Q: The target is a pentapeptide repeat-containing protein from a Flavobacteriales bacterium.

Target sequence: MIRTYHEDRTFNAGELRPEAFAGAEFERCAFRNGAWMEADLSKARFTDCTFEQCDLSNAVIDGTGYRTVRFAGCKLLGNRFDRCNPFLLRLSFEQCRLDFASFSTLMLKNTRFTGCSLVEVDFAGAGLSNAQFNDCDLSGALFDGTDLTNADLRTAHGFIIDPGTSRIKGAHFALHGLPGLLMQHGIHVEG

Starting minibinder: MSEEEKRDAEALARAIENFVKWLLKRGHHYSDEHIEEIMERFKSEKSPDVYAEVLSRLNRLIR

A model of the two together, with the target as the first chain:
Amino acid sequence: MIRTYHEDRTFNAGELRPEAFAGAEFERCAFRNGAWMEADLSKARFTDCTFEQCDLSNAVIDGTGYRTVRFAGCKLLGNRFDRCNPFLLRLSFEQCRLDFASFSTLMLKNTRFTGCSLVEVDFAGAGLSNAQFNDCDLSGALFDGTDLTNADLRTAHGFIIDPGTSRIKGAHFALHGLPGLLMQHGIHVEG
Amino acid sequence: MSEEEKRDAEALARAIENFVKWLLKRGHHYSDEHIEEIMERFKSEKSPDVYAEVLSRLNRLIR
Repeated sequence: MIRTYHEDRTFNAGELRPEAFAGAEFERCAFRNGAWMEADLSKARFTDCTFEQCDLSNAVIDGTGYRTVRFAGCKLLGNRFDRCNPFLLRLSFEQCRLDFASFSTLMLKNTRFTGCSLVEVDFAGAGLSNAQFNDCDLSGALFDGTDLTNADLRTAHGFIIDPGTSRIKGAHFALHGLPGLLMQHGIHVEG
Repeated sequence: MSEEEKRDAEALARAIENFVKWLLKRGHHYSDEHIEEIMERFKSEKSPDVYAEVLSRLNRLIR
């Protein structure tokens, strides 16, 4: 099957129909201000691409390849990254709303989240060693069997992480975040 | 409610419904307190109509 291929393109709002994603290949492309809610990105492949100020909420990303992709200022509500193609997976997120997304079981070593809303995100079983959560809201995020070895959570807030089920060796926390490591034990924190 | 605000609310409601269905299939239990936290987020972001719709969807999924 011949895949549609784009290289070195910038697609501004209205320049790419949502139907153009599925199965297509994009290399060194930029996508800006796209309104692609519920778009079918299944089996698309993105290599060295950027999404800026796009709405990809509830996009279908089954089998989608993310081979070095940066999302900046994007809405990614409900994106099931756990269903993407994990081959050469490399992602970064800046100023994104990822509420209710899933990264369950993905290998996300060194992944950077900056200024993101990660409310109710599923990180169960994810490999997040050396990941950074800079200025992120992790309220309700699920950490269960999650590898956070050496992860940086100093500026993150709202998280509850059970050290008995997730690896936190070498992870960085601010003092105000430490109660989030113990709340599942029913303690009361004063002060 | 603007057409954009309505689209945003529907997208969030769909994201919540799909996510909750997935977690319930994995045996995840939503406490009343957890449900309230989710609903408070919607209350601060959206109109009463959106709040009522989200609450209805969550109650059907959890019940």

A: All structures and binding outcomes here are computed predictions, not experimental measurements.

Q: The first step edits the binder's first helix with Ala11Arg/Ile16Val/Leu23Pro/Arg26Glu. On the target, Ala11 makes a backbone hydrogen bond to Asn58, Ile16 rests on Phe100, Leu23 grazes Asp122 and Leu142, and Arg26 forms a salt bridge with Asp122. What happens?

A: Predicted binding is much weaker, with no reliable pose, so the starting design remains the parent. Proline may disrupt the helix and glutamate may repel Asp122, but neither is tested alone.

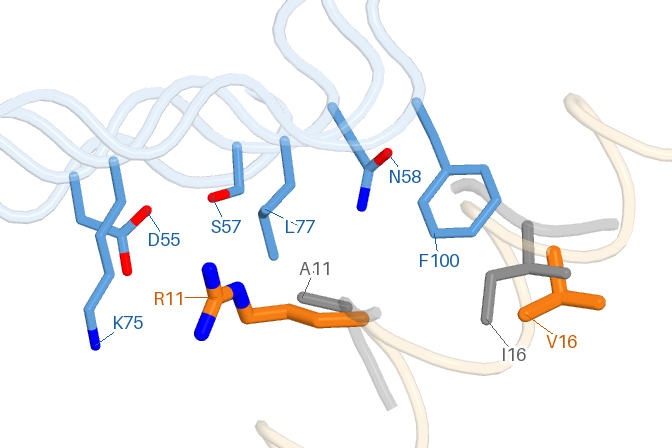
Ala11Arg and Ile16Val overlaid on the parent's pose, with old side chains gray, new ones orange and target residues, including Asn58 and Phe100, blue. These views use one predicted model apiece and draw its polar contacts as dashes; the text follows the consensus of the predictions, so the two can differ.

Q: What about Asp8His? Asp8, on the first helix, pairs with the target's Lys75 but lies near its Asp55.

A: Predicted binding is stronger, and this becomes the parent. His8 only brushes Lys75, while the binder's Phe42 gains packing on the target's Asp99 and Val119, and its Arg14 loses some packing. Relieving repulsion from Asp55 may outweigh losing the salt bridge.

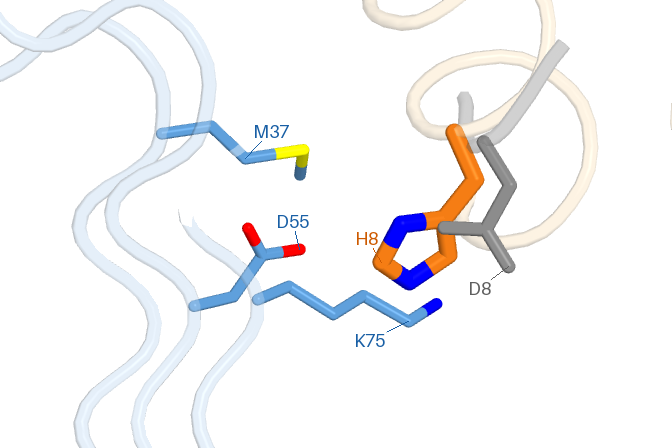
Asp8His with the target's Met37, Asp55 and Lys75.

Q: Glu10, also on the first helix, has no lasting contact with the target. How does Glu10Arg fare?

A: It is predicted to bind much more weakly and is dropped. No dependable pose emerges, which the contacts do not explain.

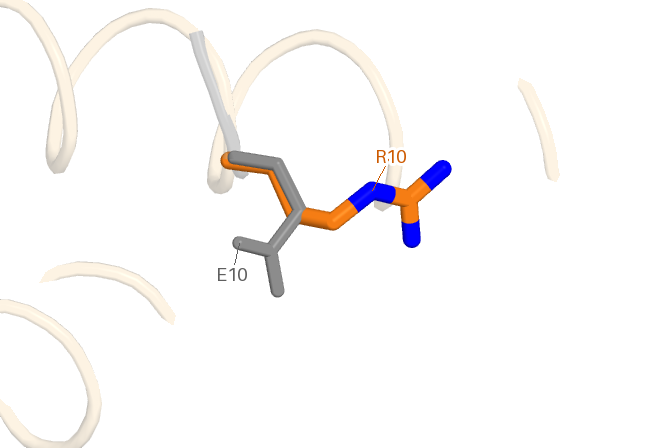
Glu10Arg, with no target residue close enough to draw.

Q: Next is Arg14Met/Ile38Thr/Phe42Pro/Glu45Met. Arg14 pairs with the target's Glu38. From the second helix, Ile38 touches the target's Phe100 and Glu120, Phe42 its Arg97, Asp99, Phe100 and Val119, and Glu45 pairs with its Arg97.

A: Predicted binding is far weaker, and the parent stays. The pose is uncertain. Lost charge pairs, reduced hydrophobic packing and a proline within a helix could all contribute.

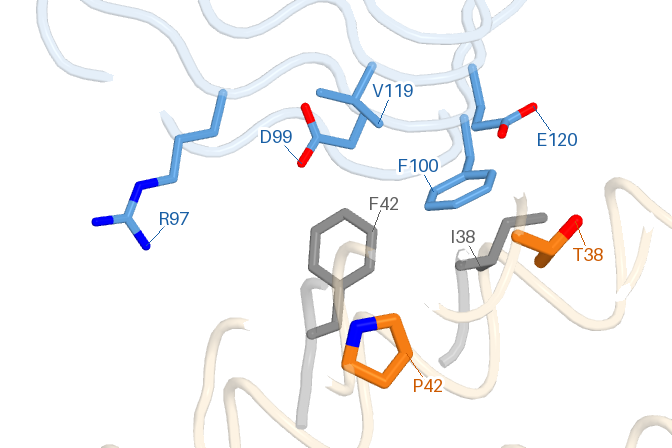
Phe42Pro and Ile38Thr near the target's Arg97, Asp99, Phe100, Val119 and Glu120.

Q: What does Arg26His do, at the salt bridge to the target's Asp122?

A: It greatly weakens predicted binding and is discarded. No reliable pose is found. Histidine is shorter and mostly neutral, so it probably cannot replace that charge pair.

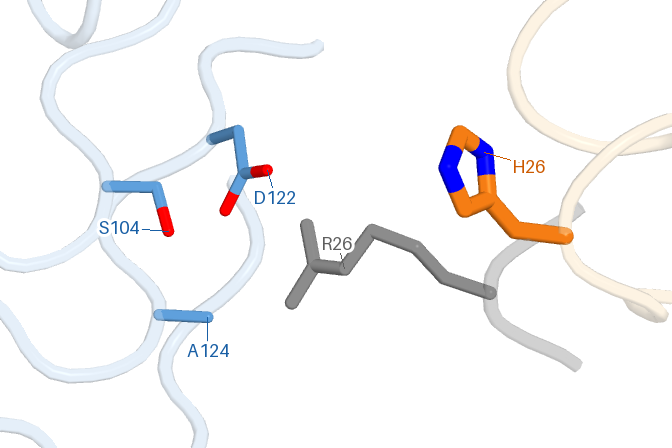
Arg26His with the target's Ser104, Asp122 and Ala124.

Q: And Glu45Ile, where the glutamate pairs with the target's Arg97?

A: Binding is predicted to be much weaker, so Glu45 stays. The binder has no settled placement. Isoleucine cannot complement Arg97's charge, suggesting that this salt bridge helps anchor the second helix.

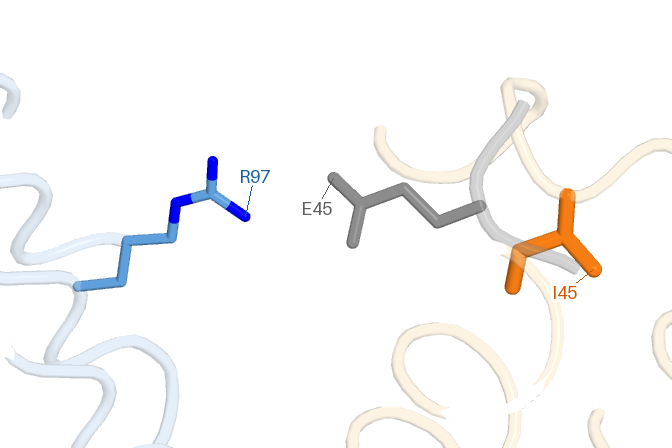
Glu45Ile beside the target's Arg97.

Q: On that helix, Arg41 lies against the target's Val119 and pairs with its Asp137. What comes of Arg41Lys?

A: Much weaker predicted binding, so the parent is kept. Lys41 retains the same contacts, and the binder's Arg14 even regains packing on the target's Glu38. The contacts leave this loss unexplained.

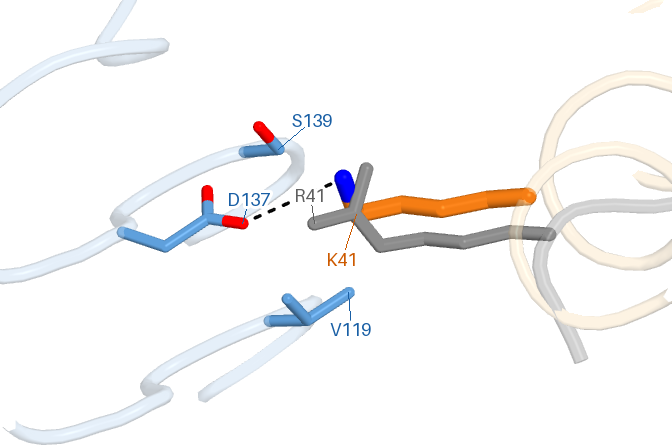
Arg41Lys with the target's Val119, Asp137 and Ser139.

Q: Trp22, on the first helix, leans on the target's Arg80. What about Trp22Tyr?

A: Predicted binding is much stronger, making this the new parent. Tyr22 keeps Arg80 and adds packing and hydrogen bonds with the target's Ser102 and Asp122. The binder's His8 also gains a hydrogen bond to the target's Lys75. The slimmer side chain probably fits this polar patch better, perhaps helped by its hydroxyl.

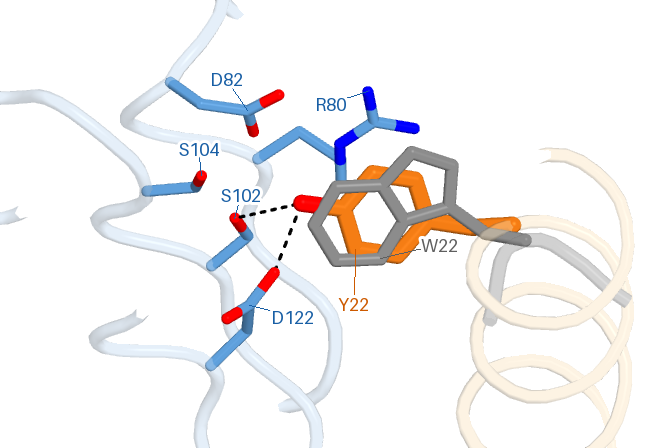
Trp22Tyr among the target's Arg80, Ser102 and Asp122.

Q: Now Arg7Lys/Tyr22Phe/Phe42His/Glu45Phe. On the target, Arg7 touches Met37, Tyr22 engages Arg80, Ser102 and Asp122, Phe42 covers Asp99, Phe100 and Val119, and Glu45 pairs with Arg97.

A: The parent stands, as predicted binding is far weaker. Lys7 still touches Met37, and His42 hydrogen-bonds to Asp99, but Phe22 keeps only Arg80 and Phe45 has no stable contact. The losses at 22 and 45 are plausible causes, though this step cannot separate them.

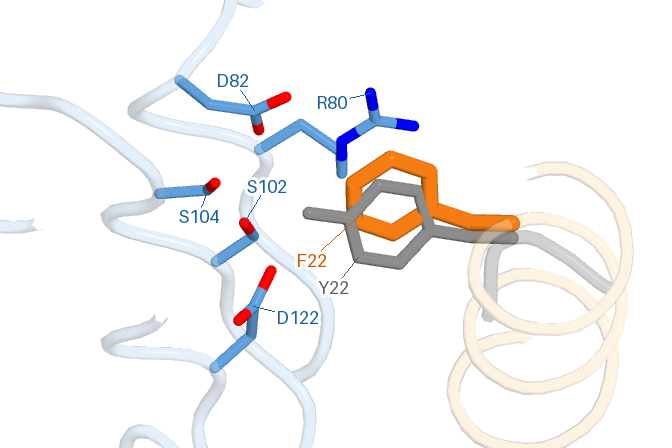
Tyr22Phe with the target's Arg80, Ser102 and Asp122.

Q: What of Ala11Ile/Arg14Lys/Phe42Tyr/Val54Leu? Ala11 has its backbone bond to the target's Asn58, Arg14 packs and pairs with its Glu38, and Phe42 covers its Asp99, Phe100 and Val119. Val54, on the third helix, makes no regular contact.

A: Together they give stronger predicted binding and are all carried forward. Ile11 keeps the backbone bond and adds packing on the target's Met37 and Glu38. Lys14 keeps the salt bridge, Tyr42 gives up Val119 but hydrogen-bonds to Asp99, and Leu54 stays off the interface. The added packing and hydrogen bond may help, but no edit can be credited individually.

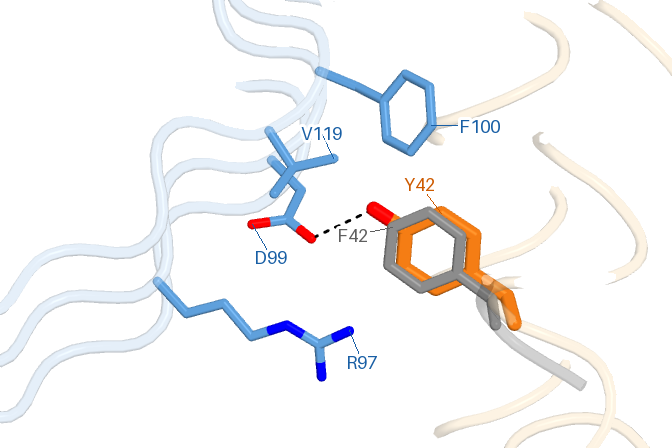
Phe42Tyr near the target's Asp99, Phe100 and Val119.

Q: How does Tyr22Met do? Tyr22 packs against the target's Arg80, Ser102 and Asp122, and hydrogen-bonds to the serine and aspartate.

A: Predicted binding is about the same, and Tyr22 stays. Met22 keeps the packing without the hydrogen bonds, while the binder's Leu23 gains contact with the target's Leu142. Filling this patch may therefore matter more than the hydroxyl does.

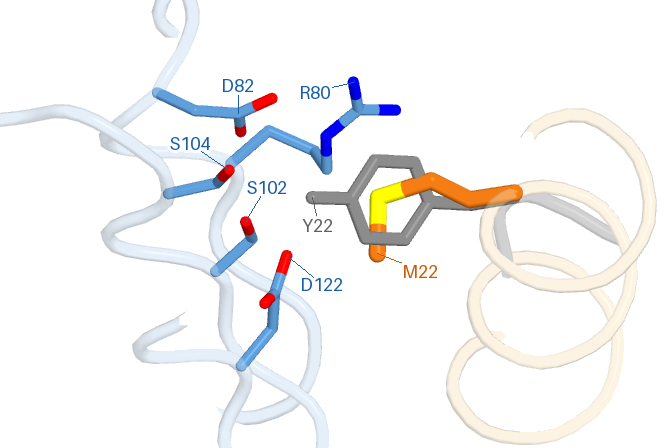
Tyr22Met with the target's Arg80, Ser102 and Asp122.

Q: Glu10 still has no lasting target contact. What does Glu10Arg do in this parent?

A: This time predicted binding hardly changes, and the edit is not kept. Arg10 finds no partner either. The earlier loss seems specific to that parent, whose pose may have been more fragile.

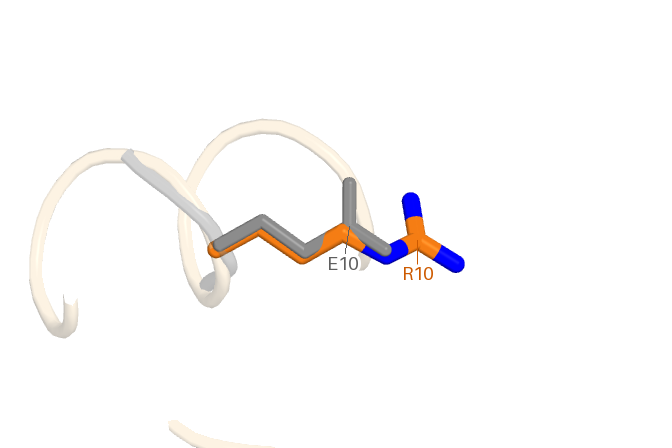
Glu10Arg, with no target residue within drawing range.

Q: And Arg26Lys, at the salt bridge to the target's Asp122?

A: Predicted binding holds level, so Arg26 remains. Lys26 keeps the bridge and adds a hydrogen bond to the target's Ser104. Given the histidine result, a long, positive side chain appears to be what counts.

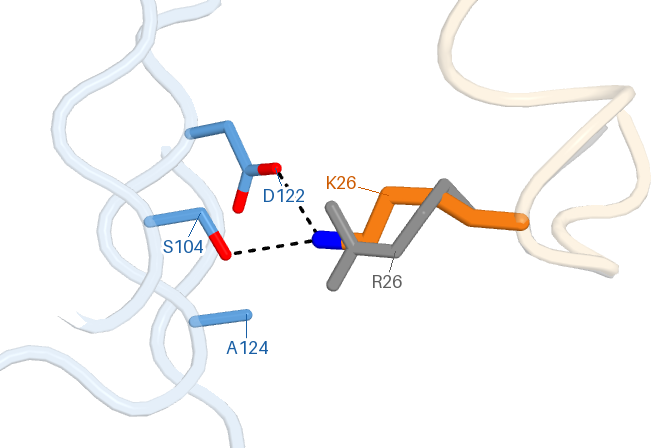
Arg26Lys beside the target's Ser104 and Asp122.

Q: Next comes Ile16Met/Phe19Arg/Arg41His/Glu45Phe. On the target, Ile16 touches Phe100, Phe19 spans Phe100, Glu120 and Asp122, Arg41 rests on Val119, and Glu45 pairs with Arg97.

A: Predicted binding is much weaker, and the set is dropped. Met16 and His41 keep their packing, and Arg19 hydrogen-bonds to the target's backbone at Ala101 and Glu120. However, Phe45 merely skims Arg97, and the binder's Tyr22 loses its hydrogen bonds and its packing on the target's Ser102. The missing salt bridge is a likely contributor, and Arg19 may disturb the neighboring Tyr22.

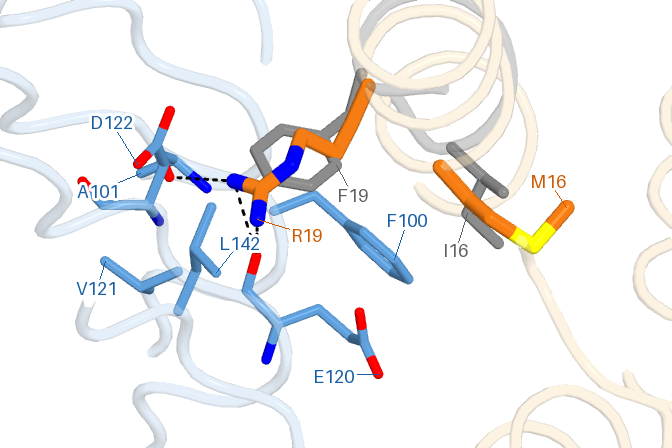
Phe19Arg and Ile16Met near the target's Phe100, Ala101, Glu120 and Asp122.

Q: What about Arg7Lys/Ile11Val/Ala15Leu/Phe19Tyr, all on the first helix? Arg7 and Ile11 contact the target's Met37 and Glu38, Ile11 also its Asn58, Ala15 its Leu77, and Phe19 its Phe100, Glu120 and Asp122.

A: There is little difference in predicted binding, so the parent stays. Leu15 extends to the target's Asn58, Gly78 and Phe100, and Tyr19 hydrogen-bonds to its backbone at Glu120 and Asp122. Lys7 lacks the salt bridge to Glu38, and Val11 the backbone bond to Asn58. Gains and losses may cancel.

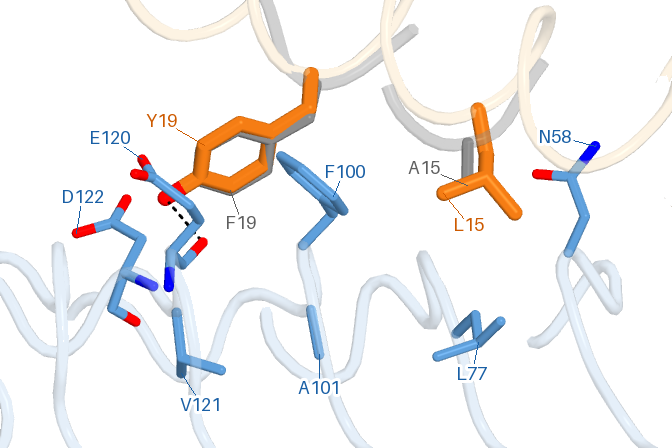
Phe19Tyr and Ala15Leu with the target's Asn58, Leu77, Phe100, Glu120 and Asp122.

Q: Arg7 rests on the target's Met37 and pairs with its Glu38. What follows from Arg7Glu?

A: Predicted binding is essentially unchanged, and Arg7 is retained. Glu7 loses the bridge and only grazes Met37, so these contacts near the end of the helix seem dispensable.

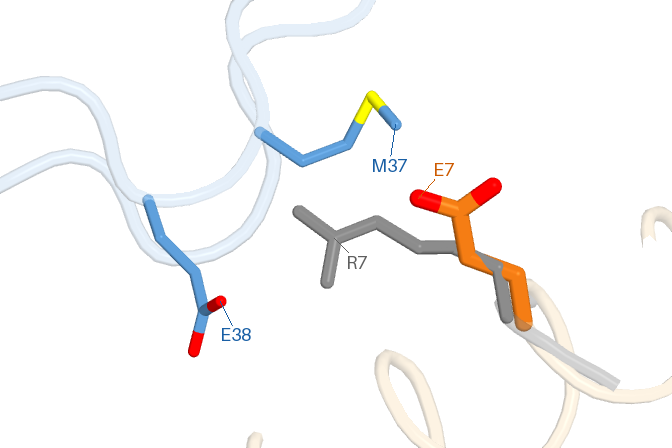
Arg7Glu near the target's Met37 and Glu38.

Q: And Leu12Val/Ala15Asn/Ile38Val/Glu45Ser? Leu12 and Ala15 sit on the target's Leu77, Ile38 on its Phe100 and Glu120, and Glu45 pairs with its Arg97.

A: Far weaker binding is predicted, leaving the parent in place. No trustworthy pose appears. Smaller hydrophobic side chains, a polar group against Leu77 and the loss of Glu45's charge could each be responsible.

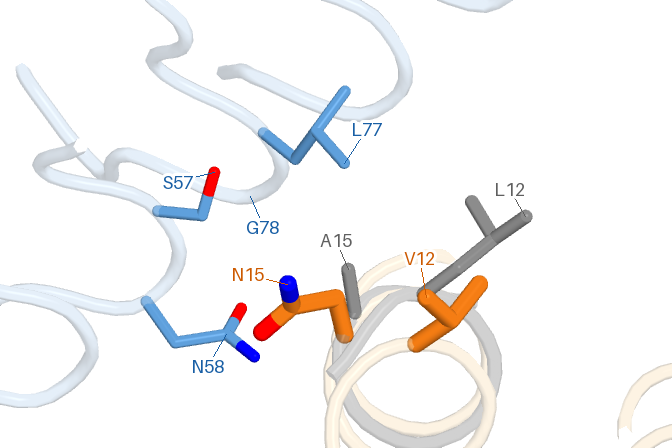
Ala15Asn and Leu12Val overlaid on the parent's pose, near the target's Asn58, Leu77 and Gly78.

Q: Leu23, on the first helix, only brushes the target's Asp122 and Leu142. What does Leu23Met do?

A: It leaves predicted binding much as it was and is not adopted. Met23 settles against Asp122, but this contact apparently adds little.

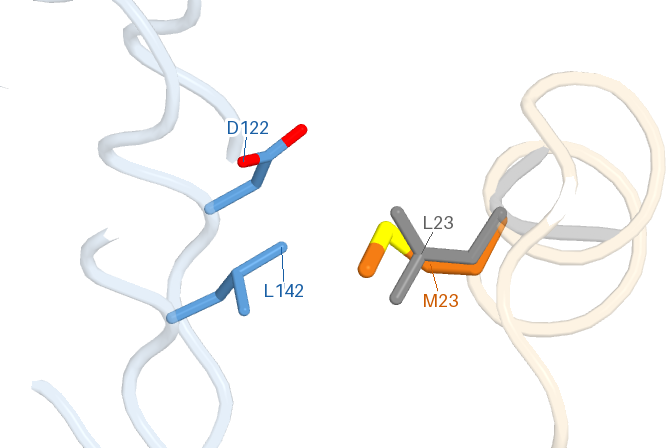
Leu23Met with the target's Asp122 and Leu142.

Q: Which design is best overall?

A: The current parent, carrying Asp8His/Ala11Ile/Arg14Lys/Trp22Tyr/Phe42Tyr/Val54Leu. Its predicted binding is much stronger than the starting design's, and its interface is modelled with confidence.

Final sequence: MSEEEKRHAEILAKAIENFVKYLLKRGHHYSDEHIEEIMERYKSEKSPDVYAELLSRLNRLIR

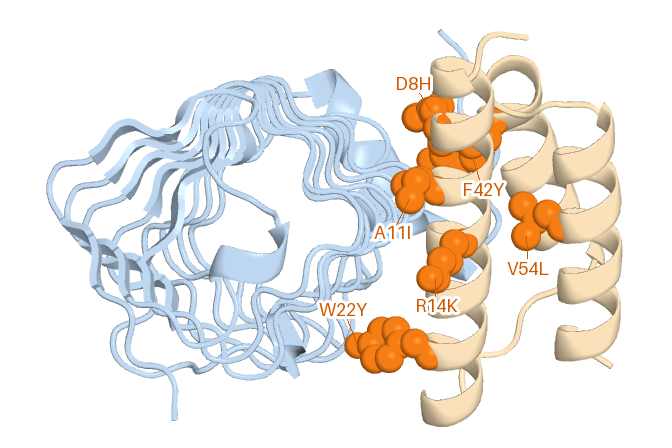
The final complex, with the target pale blue, the binder pale orange and side chains that differ from the start as orange spheres.

Q: What does this target want from a binder?

A: The predictions favor two helices laid across the target's loops, with hydrophobic packing flanked by charge pairs. Binder positions 12, 15, 16, 19, 38 and 42 cover the target's Leu77 and Phe100, while Ile11 reaches its Met37. Nonpolar or aromatic side chains suit these sites, with Tyr42 also bonding to the target's Asp99, although the evidence comes from combined edits.

Position 22 favors a side chain that reaches across the target's Arg80, Ser102 and Asp122: tyrosine beats tryptophan, and methionine does about as well as tyrosine. Position 26 favors arginine or lysine opposite the target's Asp122, and position 45 glutamate opposite its Arg97. Position 14 stays positive beside the target's Glu38, and arginine outperforms lysine at 41. Position 7 tolerates charge reversal, and 23 accepts methionine.

The predictions argue against aspartate at 8 near the target's Asp55, against removing the charges at 26 or 45 and, less certainly, against proline within the helices.